# Shaping a minibinder against a bacterial ATPase

The target is an ATPase from Pseudomonadota, or possibly one domain of it: MAVVVFIGDEVSAAGFRLAGAEVLVPEPDDVEDSFLALRSETDLVLLTADAAGRIGKAHLKGALRAGRPLIAIVPDCRNRVAPPDLEHDLRRILGLEL

The starting design is an 87-residue minibinder: SGYFVLSFEDAKLLSKEEKKLFKKYFNKIEKKYKQLKGSKEEKKKGLQNDLRIAMNFLQAMAYLKKEGNEEAYKIVKEFFKRLIKNN

Every structure and ranking here comes from computation, with no experiment behind it.

The site is largely hydrophobic. One part is a target helix that presents Leu90, Ile93 and Leu94 among charged residues. The other combines the target's strand residues Val4, Leu44 and Leu70 with a helix carrying Gly15, Phe16 and Ala19. The binder's second helix meets the first part, its fourth helix meets the other, and its third spans both. Each variant is compared with the working design, the best one so far.

## M55I + V76L + F79I + R82H

What do M55I + V76L + F79I + R82H do together? The variant ranks worse. Binder position 55 shifts from the target's Leu90 to Leu86, position 76 reaches target Phe16, and position 82 stays on target Met1. The binder's Ile79 loses the target's Gly20 and Ala21, a possible cost, though this variant cannot separate the effects.

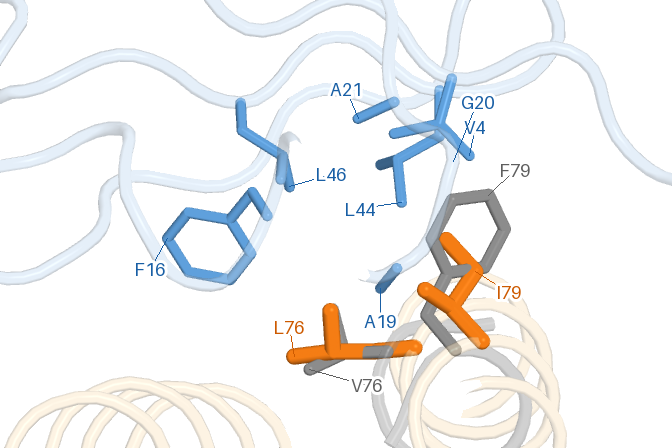
F79I and V76L near target Val4, Phe16, Ala19 and Leu44, with old side chains gray, new ones orange and target residues blue. These views use one predicted model apiece and draw its polar contacts as dashes; the text follows the consensus of the predictions, so the two can differ.

## R82N

Does R82N, on the fourth helix, make a difference? It ranks about the same. The shorter, neutral asparagine still lies against the target's Met1, suggesting that arginine's length and charge are dispensable. Elsewhere, binder Phe4 gains a backbone hydrogen bond to target Val81, without evident benefit.

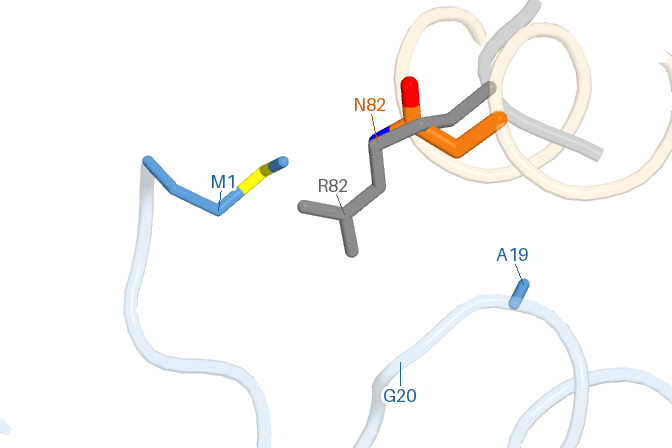
R82N beside target Met1, Ala19 and Gly20.

## V5L + K23W + E30D + F57R

How does V5L + K23W + E30D + F57R fare? It ranks far worse, and the binder can no longer be placed reliably. In the working design, binder Phe57 covers the target's Gly15 and Phe16. Glycine leaves room for a flat ring, and burying a charge there would probably be costly. That makes F57R a suspect, although the other changes may contribute.

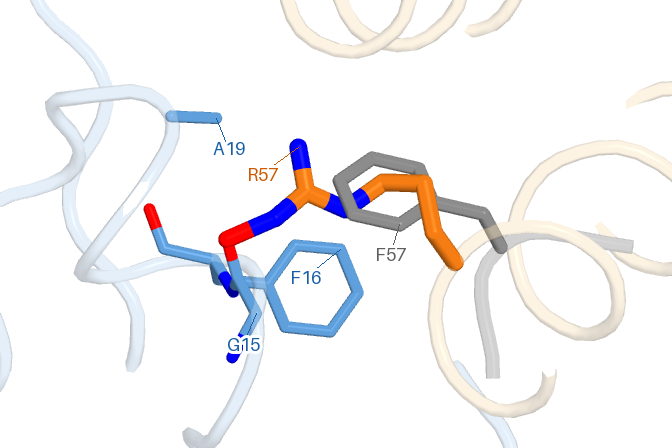
F57R with target Gly15, Phe16 and Ala19.

## A72M

What happens when A72M lengthens a small side chain? The design ranks worse. Binder Ala72 only grazes the target's Leu44 and Leu70, and with methionine the binding arrangement becomes uncertain. The fourth helix may sit too close to the target's strands to fit a long side chain here.

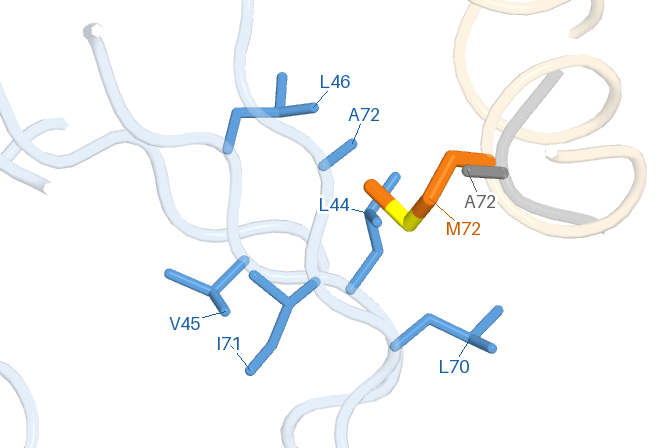
A72M, laid onto the earlier design's pose, near target Leu44, Leu46 and Leu70.

## F79I

What does F79I do on its own? It ranks worse. The binder's Phe79 spans target Val4, Ala19, Gly20 and Ala21, whereas isoleucine keeps only Val4 and Ala19. Reach may matter, but so may shape: isoleucine branches right beside the backbone, which restricts how it can pack from a helix.

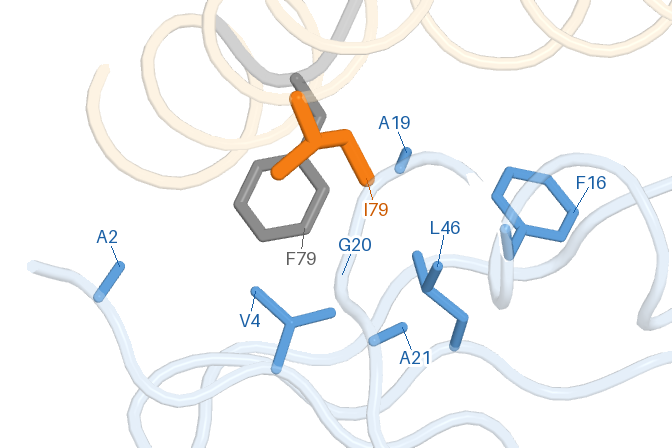
F79I among target Val4, Ala19, Gly20 and Ala21.

## E71D

Does shortening an acidic side chain with E71D matter? The ranking is essentially unchanged. Aspartate rests against the target's Leu70 as glutamate does, so this contact seems to accept either length. The starting sequence remains the working design.

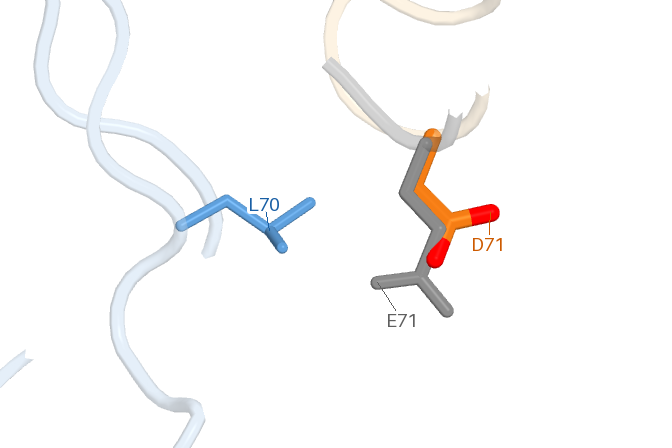
E71D next to target Leu70.

## I75R

How does the fourth helix respond to I75R? This variant ranks far worse. Binder Ile75 sits against the target's Ala2 and Leu44, and with arginine no dependable complex is predicted. These nonpolar partners cannot compensate a charge, which probably explains so large an effect from a single change.

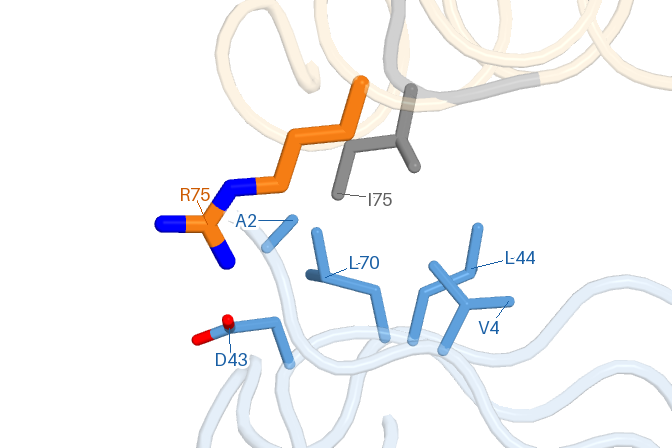
I75R near target Ala2, Val4, Asp43 and Leu44.

## L6F + F22Y + R82M + L83R

Where does L6F + F22Y + R82M + L83R land? It ranks worse, with no trustworthy placement to show new contacts. Beforehand, binder Leu6, Phe22 and Leu83 touch target Ile93, Leu94 and Leu18, respectively. Adding bulk, a hydroxyl and a charge could disturb any of these hydrophobic pairings, so no single change can be blamed.

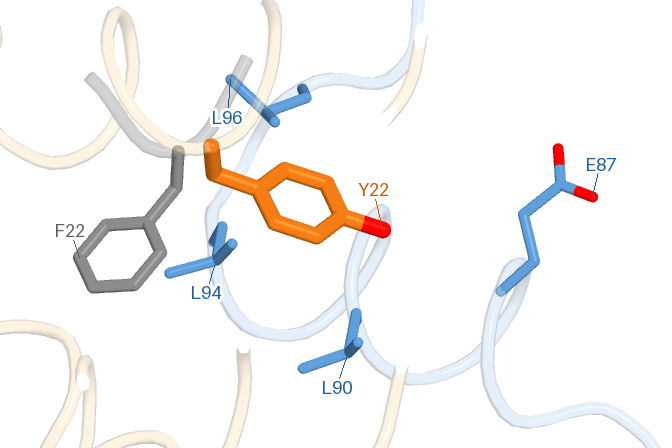
F22Y with target Glu87, Leu90, Leu94 and Leu96.

## F22I + F26Y + L47N + N69F

What comes of F22I + F26Y + L47N + N69F? The result ranks worse, and its position on the target is unclear. In the working design, binder Phe22 meets target Leu94, and binder Phe26 lies along target Glu87 and Arg91. Altering both rings may spoil the fit between the helices, though the changes at the more peripheral binder positions 47 and 69 could also matter.

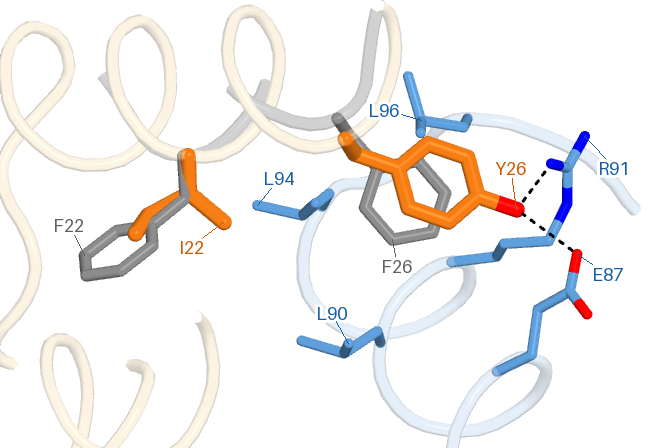
F26Y and F22I beside target Glu87, Leu90, Arg91 and Leu94.

## G2E + F26V + E71F + V76S

And G2E + F26V + E71F + V76S? This combination ranks worse. Valine has much less surface than binder Phe26 to offer the target helix, and serine puts a polar group near target Leu44 and Leu46. Both explanations are tentative, since the changes come together and the modelled complex is unreliable.

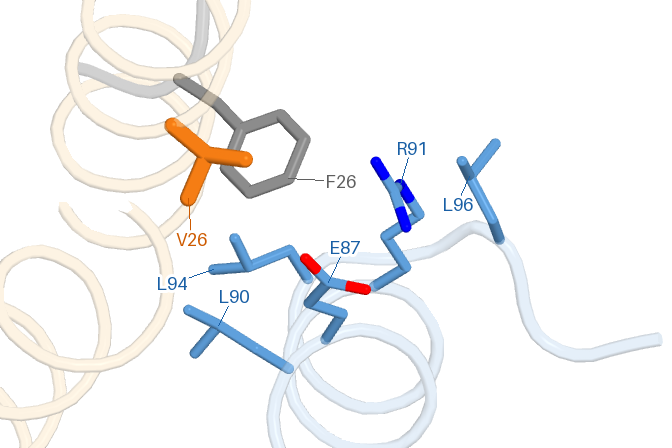
F26V near target Glu87, Leu90 and Arg91.

## F8E

What does F8E do on the first helix? It ranks better and becomes the working design. Binder Phe8 has no consistent partner, whereas glutamate forms a salt bridge with the target's Arg92 and touches its Ile93. Binder Gln48 also picks up target Leu86. The likely gain comes from replacing a ring the interface does not use with a complementary charge.

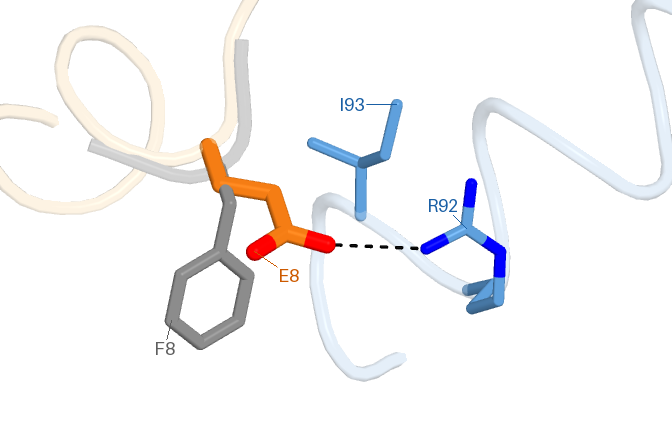
F8E with target Arg92 and Ile93.

## A54L

With that glutamate in place, does A54L shift the ranking? It comes out about level and is set aside. Unlike alanine, leucine reaches the target's Leu90, and binder Lys23 and Phe26 gain contacts nearby. However, binder Tyr3 lets go of target Val81, Ala82 and Pro83, so gains and losses may cancel.

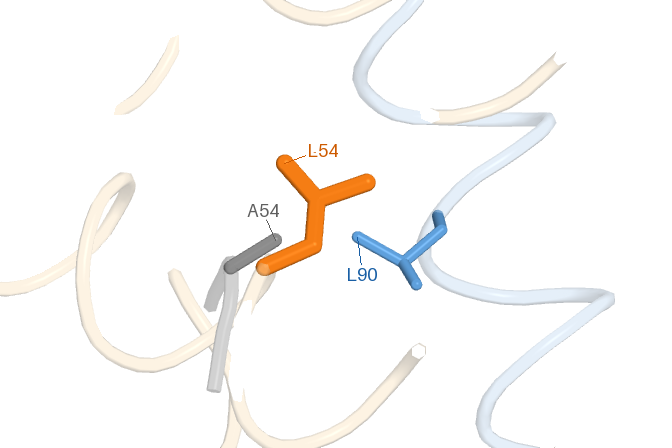
A54L beside target Leu90.

## G2K + A54L + F79L + R82N

How do G2K + A54L + F79L + R82N behave as a set? They rank better, and all four are carried forward. Binder Lys2 makes a backbone-to-backbone hydrogen bond with target Val81, and binder Leu54 meets target Leu90. The binder's Asn82 preserves arginine's hydrogen bond to the backbone of target Ala19.

Binder Leu79 keeps target Val4 and Ala19 but gives up Gly20 and Ala21, just as isoleucine does, so those contacts cannot explain the different outcomes. Leucine may suit the helix better, or the other changes may offset a cost. A54L and R82N are each neutral alone, and no change can be singled out for credit.

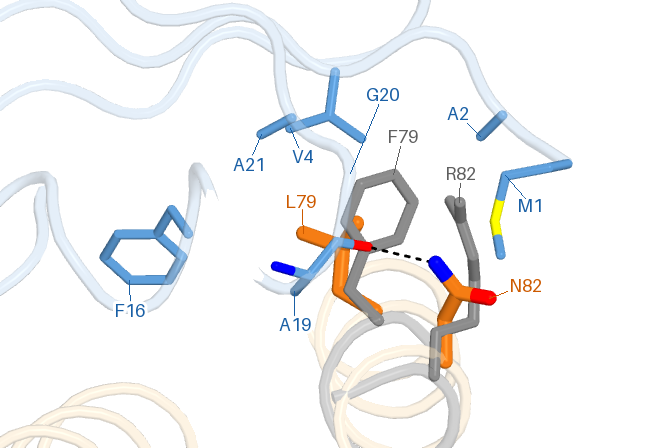
F79L and R82N near target Met1, Val4, Ala19 and Gly20.

## V76I

What is the effect of one more carbon, in V76I? The variant ranks worse. Binder Val76 only brushes the target's Leu44 and Leu46. Isoleucine engages them more fully, but binder Ala60 loses target Val74. Extra bulk on a stiff, branched side chain may nudge the neighboring helix out of place.

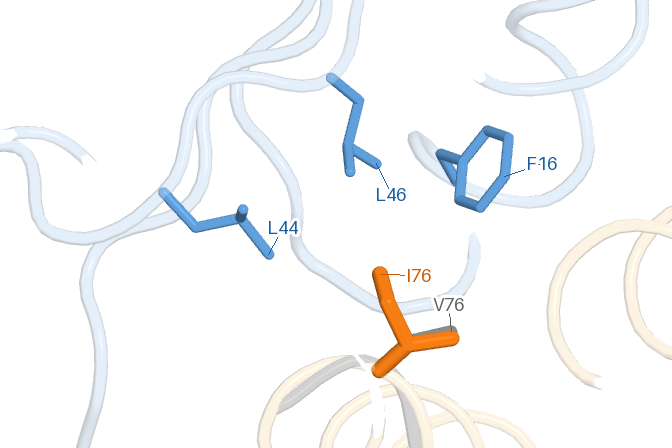
V76I among target Phe16, Leu44 and Leu46.

## L58M

How does L58M play out on the third helix? It ranks better and joins the working design. By this stage, binder Leu58 makes only glancing contact with target Leu90 and Leu94. Methionine settles against both and reaches target Ile93. Its longer, flexible chain probably fills this hydrophobic surface more completely, even though binder Phe26 loses touch with target Leu94.

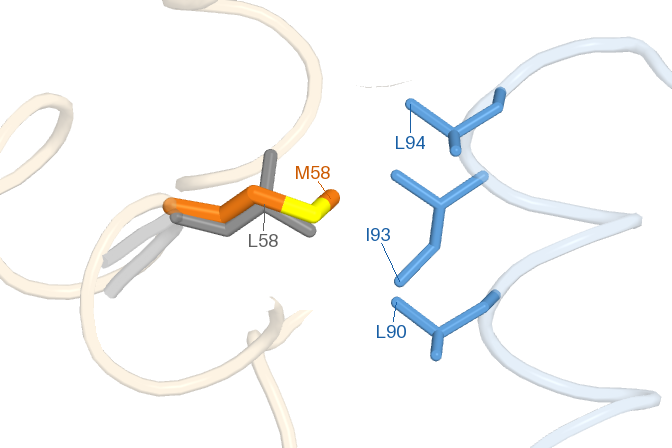
L58M with target Leu90, Ile93 and Leu94.

## E30D

What does E30D do by itself? The ranking hardly moves, so glutamate stays. Either acid forms a salt bridge with the target's Arg91 while sitting near the like charge of its Glu87. Shortening the side chain appears to leave that balance of attraction and repulsion intact.

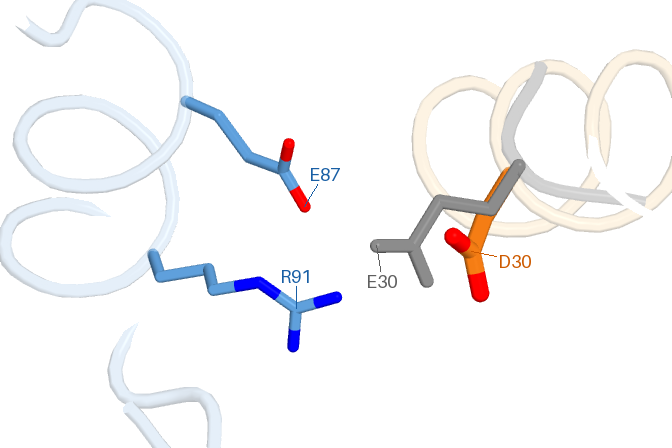
E30D near target Glu87 and Arg91.

## V76M

How does an unbranched side chain fare in V76M? It ranks about the same, and valine is kept. Methionine reaches target Phe16 and Leu46, while binder Ala72 loses target Leu44. Flexibility may let it fit where isoleucine is awkward, but the added size brings no net gain.

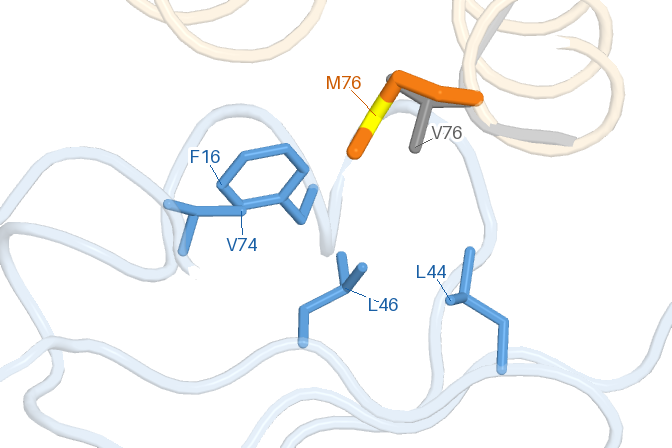
V76M beside target Phe16, Leu44, Leu46 and Val74.

## What this target wants from a binder

The best design carries G2K + F8E + A54L + L58M + F79L + R82N and ranks far better than the start, with a confidently predicted interface.

Its sequence is: SKYFVLSEEDAKLLSKEEKKLFKKYFNKIEKKYKQLKGSKEEKKKGLQNDLRILMNFMQAMAYLKKEGNEEAYKIVKELFKNLIKNN

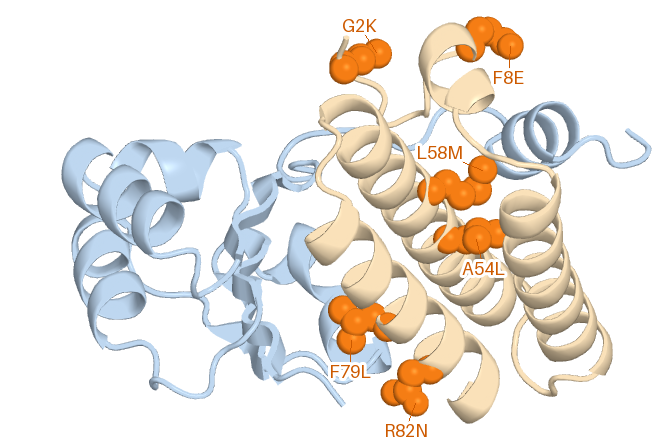
The final complex, with the target pale blue, the binder pale orange and side chains that differ from the start as orange spheres.

The predictions favor a hydrophobic face against the target's Leu90, Ile93 and Leu94, built from binder Phe22, Phe26, Leu51, Leu54, Met55 and Met58, with methionine preferred to leucine at 58. Around that face they favor acids that pair with target arginines: glutamate at binder position 8 for Arg92, and either acid at position 30 for Arg91.

Across the site, the modelled interface relies on binder Phe57 over target Gly15 and Phe16, and on nonpolar binder Ile75 against target Ala2 and Leu44. Binder position 79 suits phenylalanine, or leucine alongside its accompanying changes. Backbone hydrogen bonds tie the binder's opening loop to target Val81, while binder positions 71 and 82 tolerate shorter polar residues.

In the binder, the predictions argue against arginine at 75 and, less certainly, at 57. They also disfavor methionine in place of the small Ala72, and isoleucine at 76 or 79. Extra contact from one side chain is no guarantee of better predicted binding, because it can come at the expense of packing elsewhere.